Scientist: The target is a YCII-related domain-containing protein from Alphaproteobacteria: MPKYILAYHGGNAAESEMSEQEEHSRWQDWMDVMGRACLDEGGRVGWSKTVRSAGIAHNGGTNPLAGYTIVEAEDIETACEIAKGCPILASGGSVEVAPVSETPATRATAA

The starting design is a nanobody: QWQLVESGGGLVQAGGSLRLSCTASGFIFNDHTMGWYRQTAGNEREWVAWISSRGSTIYADSVKGRFTISRDNAKNTVYLQMNSLKPEDTAVYYCAALGYPKNSSGPTIYWGQGTPVTVSS

Computed backbone of the complex, before any changes:
Amino acid sequence: MPKYILAYHGGNAAESEMSEQEEHSRWQDWMDVMGRACLDEGGRVGWSKTVRSAGIAHNGGTNPLAGYTIVEAEDIETACEIAKGCPILASGGSVEVAPVSETPATRATAA
Amino acid sequence: QWQLVESGGGLVQAGGSLRLSCTASGFIFNDHTMGWYRQTAGNEREWVAWISSRGSTIYADSVKGRFTISRDNAKNTVYLQMNSLKPEDTAVYYCAALGYPKNSSGPTIYWGQGTPVTVSS
Repeated sequence: MPKYILAYHGGNAAESEMSEQEEHSRWQDWMDVMGRACLDEGGRVGWSKTVRSAGIAHNGGTNPLAGYTIVEAEDIETACEIAKGCPILASGGSVEVAPVSETPATRATAA
Repeated sequence: QWQLVESGGGLVQAGGSLRLSCTASGFIFNDHTMGWYRQTAGNEREWVAWISSRGSTIYADSVKGRFTISRDNAKNTVYLQMNSLKPEDTAVYYCAALGYPKNSSGPTIYWGQGTPVTVSS
């Protein structure tokens, strides 16, 4: 079952005159449109940190993580077409689409 | 067999209006999200609008306020009403359905053949 993470980046609603209820409604409409394709609605995330061997840095650098959703799709092209409807794109953000591999340990050959 | 057939494309002057239709067959129309995309030569397909099985609608920013997606479940038809057309709206418009094939583990997008729209200045 092919799964894809839709990793949200950017998207700034600061100073928006849109209410929290209106913003929530746009995301609910997005989830409703995806229907069964949405495996995990995910969530918006707050300010992040990046941990490297050299230390801890603010957010993801120039491309901060803003949230995620997990979708099911036949292939990555389908997942990208679905992602084109995401509300974060209207807020100047972006959606990074990547396949989620199943854990190899759960599929390892029995000894 | 899933079929999506678009109609209503053509040539229109800037500022004018056009209504596209897409008739679906081979699946239970009422259960599926329907939508419209468009494409110009040499570019990626651009999403225009979706309408869910329950009637929720979402629009690309470039068309919001000018285009309206609707559906008539009794006629298995989805519509795109395009008002205040601009030359930038010139494209081949494709009907889309978010579907679950019987033997597939995941959803796919079914596409129509496309209907050309030209907006002249």

How does it sit?

Colleague: Every structure and effect here is computed, not measured. Numbering is sequential along each chain, with no antibody scheme.

The binder's CDR2 lies against a target helix, with S52, R54 and S56 around target D32, and W50 and I58 against target V33. CDR1's T33 hydrogen-bonds to that valine's backbone. Framework residues Y37, R45, W47 and W111 meet the target's helical E81, K84 and G85. In CDR3, L98 rests on target I82, Y100 on target R36 and I109 on target E81, while P107 and T108 hydrogen-bond to target E74.

Scientist: The first trial changes T to S at position 33, Y to I at 100 and T to V at 108. Does it retain less affinity than the parent, our best design so far?

Colleague: Yes, far less is predicted. The parent's residues hydrogen-bond to target V33, A37 and E74, respectively. Isoleucine and valine lack hydroxyls, so lost polar contacts may contribute, but the variant cannot be placed reliably enough to tell.

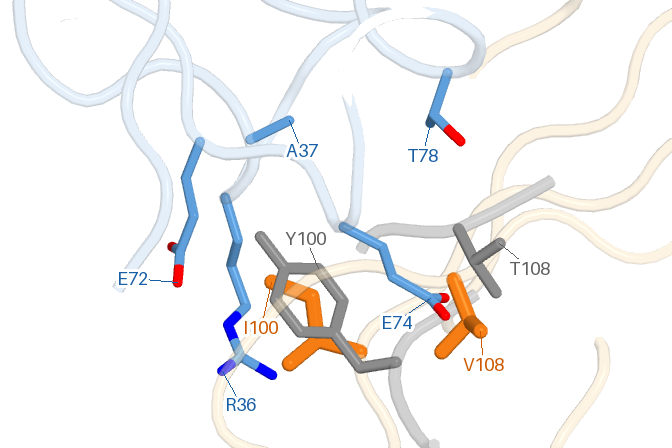
Y to I at 100 and T to V at 108, overlaid on the parent's pose, with old side chains gray, new ones orange and target residues including R36, A37 and E74 blue. Here and below, any dashes link polar atoms that lie close in one sampled model; a bond that most other predictions lack is treated as absent in the text.

Scientist: With R to L at position 54, S to G at 105 and I to R at 109, does the binder hold on more tightly?

Colleague: Seemingly not; its predicted grip loosens greatly, and its placement is uncertain. Leucine cannot keep R54's salt bridge to target D32. Arginine might seem suited to target E81, but it replaces an isoleucine packed against that residue. Neither edit is separable from the added glycine.

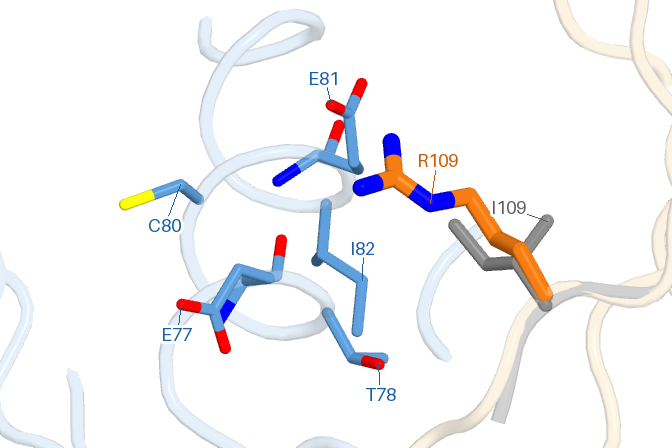
I to R at 109, overlaid on the parent's pose near target T78, E81 and I82.

Scientist: Give me a call on T to I at position 33, S to G at 52 and S to T at 105: keep, cut, or indifferent?

Colleague: Cut; predicted binding worsens sharply. I33 lies against target V33 and M34 but loses threonine's hydrogen bond, and G52 gives up the bond to target D32. Position 105 stays peripheral, while binder T108 stops packing against target E74. The extra nonpolar contact may not repay the lost bonds.

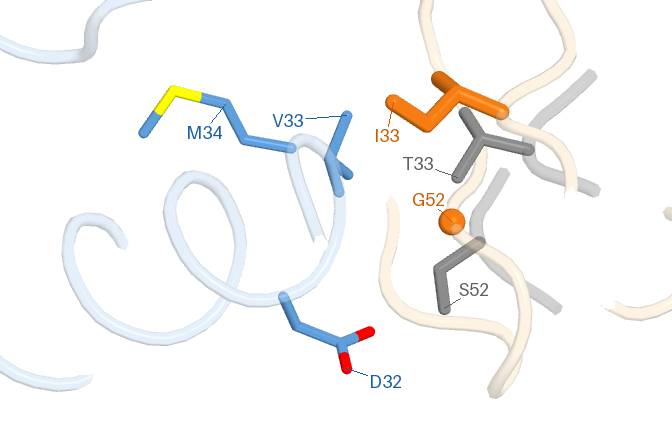
T to I at 33 and S to G at 52, beside target D32, V33 and M34.

Scientist: How does S to Y at position 52, with Y to T at 100 and S to R at 105, stack up against the parent?

Colleague: Far behind in predicted binding, with no dependable pose. S52 fits closely against target D32 and V33, where a ring may be too large, and threonine may fall short of target R36, which Y100 reaches.

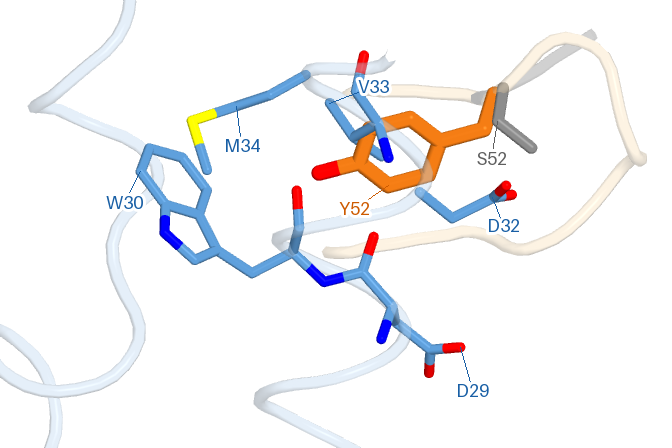
S to Y at 52, overlaid on the parent's pose near target D29, D32 and V33.

Scientist: Would ordering R to W at position 54 give me a better binder?

Colleague: No, about an equivalent one is predicted, so the parent stays. Tryptophan only brushes target D32, and some packing by binder Y37, S56 and I58 goes too. The arginine's salt bridge seems dispensable.

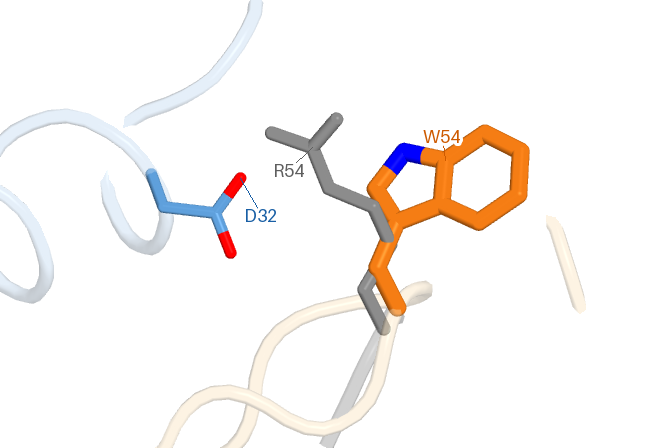
R to W at 54, beside target D32.

Scientist: Does R to H at position 54 leave less affinity?

Colleague: No, predicted affinity is about the same, and R54 stays. Histidine replaces the salt bridge to target D32 with a hydrogen bond. Perhaps binder S52 and S56 already satisfy that carboxylate.

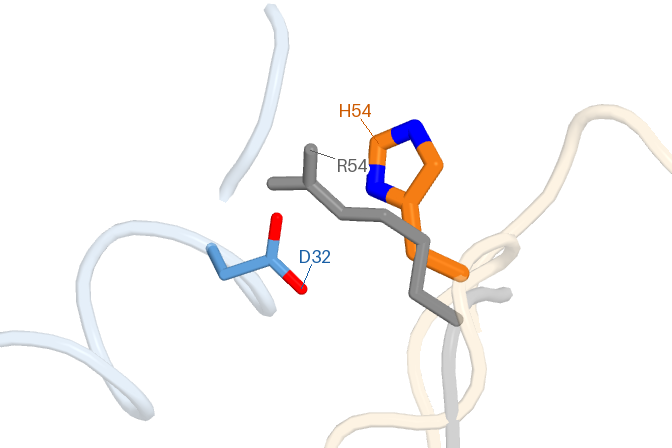
R to H at 54, beside target D32.

Scientist: Does S to T at position 104 tighten the hold?

Colleague: Seemingly yes; predicted binding improves, and this becomes the parent. Serine grazes target E74, whereas threonine grazes target M1, and binder S56, I58 and P107 each shed some packing. These contacts don't explain the gain, though threonine's branching might steady the loop.

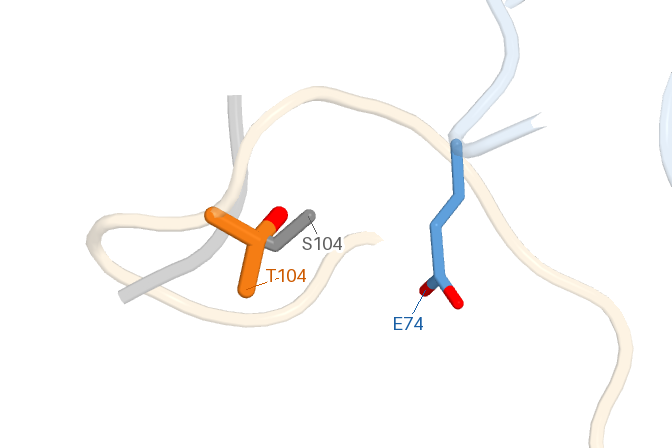
S to T at 104, near target E74.

Scientist: Keep, cut, or indifferent on R to Y at position 54, T to V at 108 and I to M at 109?

Colleague: Cut; computed binding is much worse. V108 touches target E74 without the hydrogen bond, and M109 extends its packing from target E81 to T78. Meanwhile Y54 leaves target D32, and binder S52 loses its hold there too. Since the salt bridge alone seems expendable, this wider disruption may matter more.

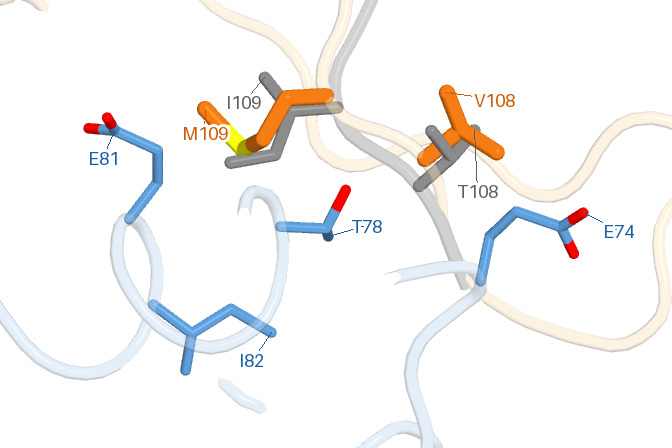
I to M at 109 and T to V at 108, with target E74, T78 and E81.

Scientist: How does L to Y at position 98, with Y to P at 100 and S to A at 105, compare with the parent?

Colleague: Behind it in predicted binding. Y98 keeps target I82 but trades M34 for A37, P100 loses target R36, and A105 stays marginal. Binder W50 gains packing while T33 loses some. Proline may hurt by removing the aromatic ring and constraining CDR3, though its effect isn't isolated.

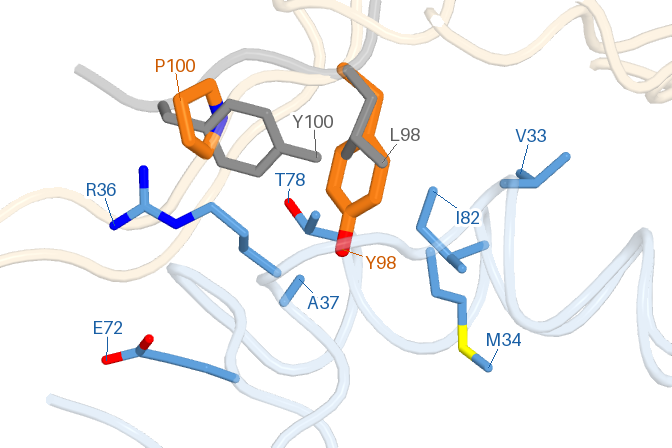
L to Y at 98 and Y to P at 100, with target M34, R36, A37 and I82.

Scientist: Would I get a better binder by ordering T to F at position 33, S to Y at 52 and T to Y at 108?

Colleague: No, a far worse one is expected. Small residues that hydrogen-bond to target V33, D32 and E74 all become bulky aromatics. Crowding is plausible, but there is no trustworthy pose to confirm it.

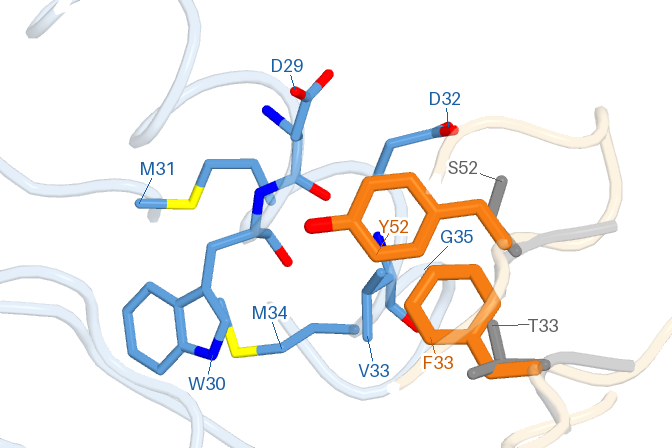
S to Y at 52 and T to F at 33, overlaid on the parent's pose near target D32, V33 and M34.

Scientist: Is affinity lower with S to I at position 52, Y to F at 100 and I to M at 109?

Colleague: Yes, much lower in the prediction. F100 keeps target R36 and adds packing against A37, while M109 shifts from target E81 to I82. I52 still touches target D32 but cannot hydrogen-bond to it. Binder S56 loses that aspartate too, and I58 loses target W30. Covering a carboxylate while removing its polar partners is probably costly.

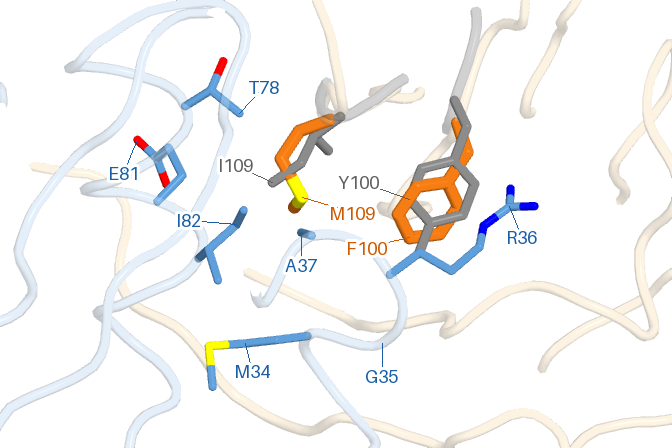
Y to F at 100 and I to M at 109, with target R36, A37, E81 and I82.

Scientist: Does S to V at position 105 give a firmer grip?

Colleague: Seemingly not; the modelled grip loosens. Serine only skims the target, whereas valine settles against target P2 and E74, and binder E44 gains a salt bridge to target K84. The added contacts don't account for the decline.

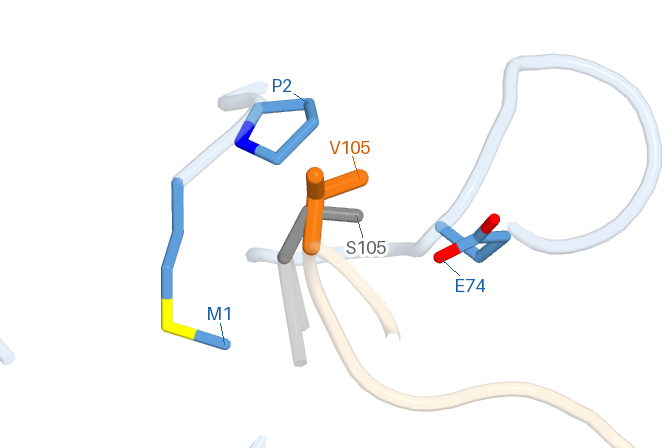
S to V at 105, with target M1, P2 and E74.

Scientist: What's your call on T to N at position 33, P to L at 107 and I to L at 109?

Colleague: Cut; predicted binding falls steeply, and the pose is unresolved. P107 nestles against target A37 and E72 and pairs its backbone with target E74, an arrangement leucine could disturb. The other edits reshape side chains facing target V33 and E81, so the cause remains open.

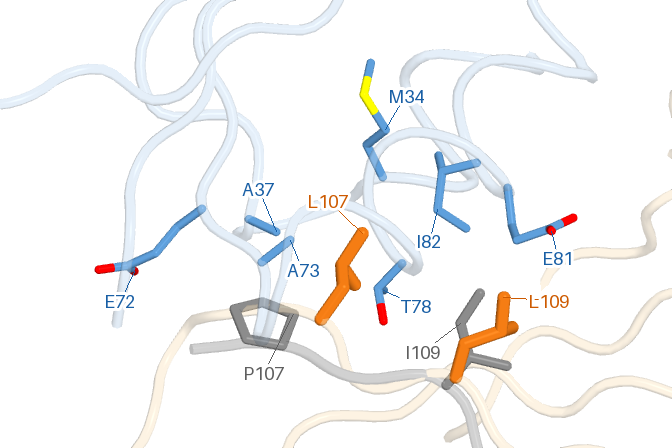
P to L at 107 and I to L at 109, with target A37, E72 and E81.

Scientist: Where does S to K at position 56, with Y to N at 100 and I to N at 109, stand against the parent?

Colleague: Far behind on computed binding, without a reliable placement. Lysine complements the charge of target D32 but may not reproduce serine's close hydrogen bond. The asparagines offer less nonpolar surface for the stems of target R36 and E81.

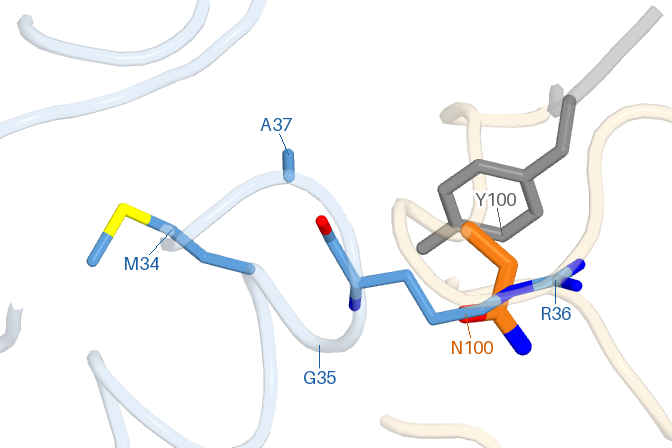
Y to N at 100, overlaid on the parent's pose near target R36 and A37.

Scientist: Would ordering P to S at position 101, G to A at 106 and T to V at 108 give me a better binder?

Colleague: Yes, a better one is predicted, and all three edits enter the parent. S101 lightly touches target E74, where proline has no lasting contact. A106 turns glycine's glancing contact into packing against target E72 and E74, and binder P107 regains target A73. V108 keeps its packing against target E74 without the hydrogen bond. A snugger fit along this strand may be responsible, though no edit earns the credit alone. V108 also appears in two earlier losses, which shows how little a group's outcome says about one member.

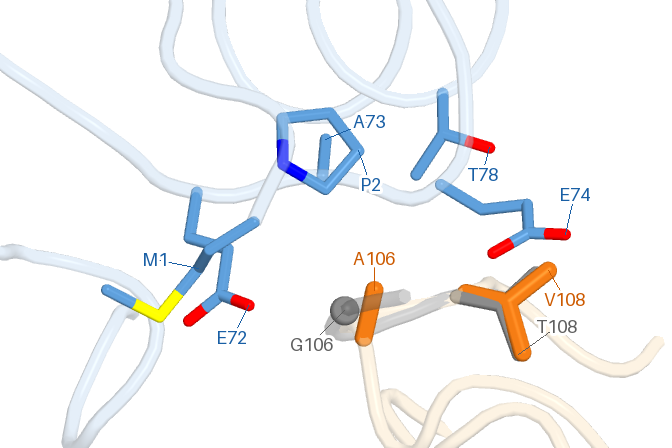
G to A at 106 and T to V at 108, with target E72, A73 and E74.

Scientist: Does P to A at position 107 cost affinity?

Colleague: No, about the same is predicted, so P107 stays. Alanine gives up packing against target A37 and E72, but its backbone bonds to both E72 and E74 of the target. Unlike proline, it has an amide hydrogen to donate, which may offset the loss. Other contacts shift both ways, including the loss of binder D61's salt bridge to target R26.

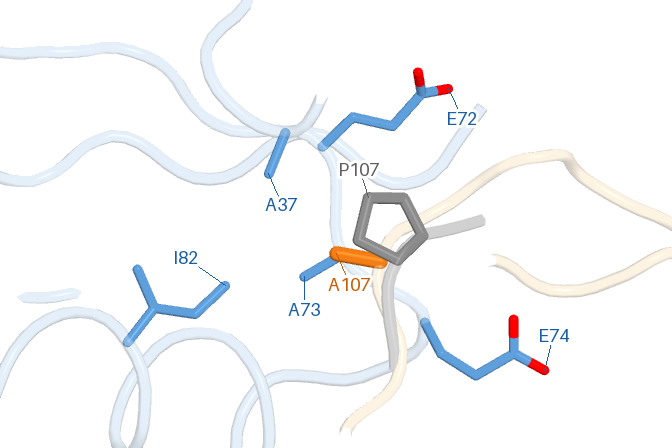
P to A at 107, with target A37, E72, A73 and E74.

Scientist: Does T to S at position 33, on its own, hold the target more tightly?

Colleague: Seemingly not; the predicted grip is far looser. Serine keeps both the hydrogen bond and the packing with target V33, so the contacts leave this unexplained. Threonine's methyl may help orient its hydroxyl in this parent.

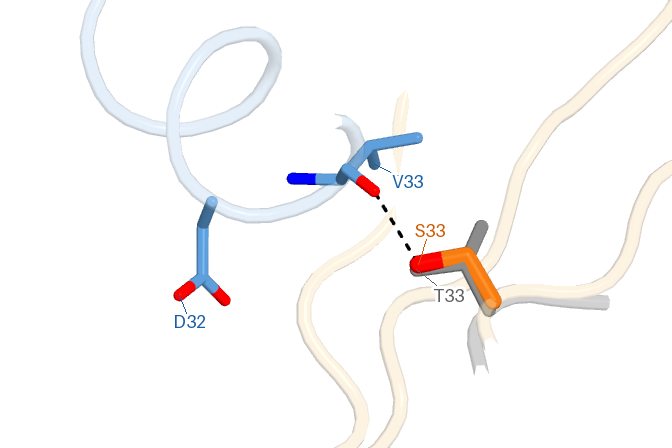
T to S at 33, beside target D32 and V33.

Scientist: Keep, cut, or indifferent on W to Y at position 50, S to Y at 56 and A to Y at 106?

Colleague: Cut; modelled binding worsens greatly. Y50 still meets target V33, and Y106 adds target M1 and P2 to alanine's contacts. Y56 lies against target D32 without serine's hydrogen bond. That loss, or the added bulk, could be responsible.

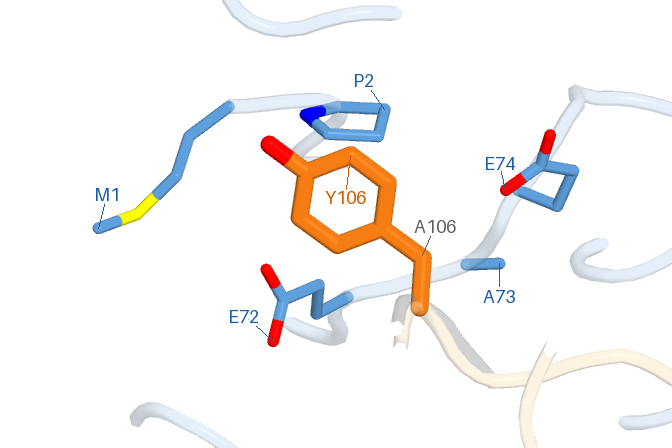
A to Y at 106, with target M1, P2, E72 and E74.

Scientist: How does T to S at position 33, with S to G at 105 and P to A at 107, stack up?

Colleague: Roughly level in predicted binding, so the parent stays. S33 keeps its contacts with target V33, G105 newly grazes target M1 and R36, and A107 again adds a backbone bond to target E72. Since S33 alone is so costly, the CDR3 edits appear to compensate, perhaps through better backbone pairing.

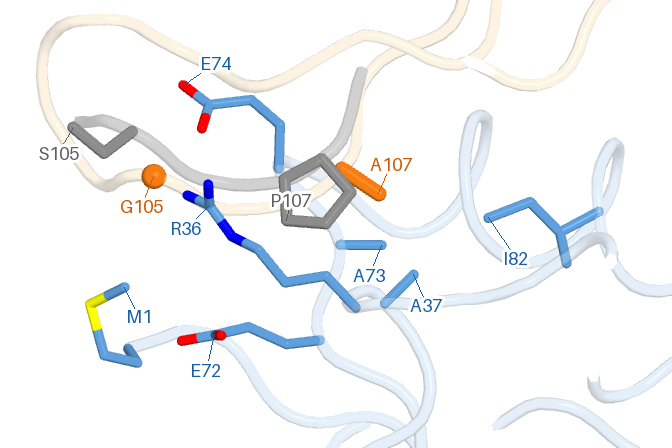
P to A at 107 and S to G at 105, with target M1, R36, E72 and E74.

Scientist: Which design comes out best overall?

Colleague: The one carrying S to T at position 104, P to S at 101, G to A at 106 and T to V at 108: QWQLVESGGGLVQAGGSLRLSCTASGFIFNDHTMGWYRQTAGNEREWVAWISSRGSTIYADSVKGRFTISRDNAKNTVYLQMNSLKPEDTAVYYCAALGYSKNTSAPVIYWGQGTPVTVSS

It is predicted to bind far better than the start, with a confidently modelled interface in which binder T104 hydrogen-bonds to target E74.

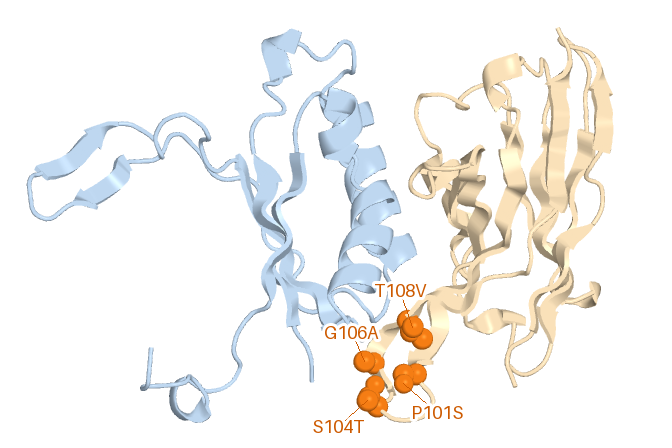
The final complex, with the target pale blue, the binder pale orange and the side chains changed from the start as orange spheres.

Scientist: So what does this target want from a binder?

Colleague: The predictions favor small hydrogen-bonding side chains at target D32 and V33, namely serines at binder positions 52 and 56 and threonine at 33, with W50 and I58 packing alongside. Position 54 tolerates histidine or tryptophan. The favored design also keeps L98, Y100 and I109 against target I82, R36 and E81, though those positions change only in combination, and its framework contacts go untested.

The predicted gains lie in CDR3 near target E72 to E74: threonine at 104, then serine at 101, alanine at 106 and valine at 108 together. Either proline or alanine at 107 supports backbone pairing. The predictions disfavor valine at 105, serine alone at 33, and combinations that put bulky residues at 52 or 56 or strip their hydrogen bonds to target D32.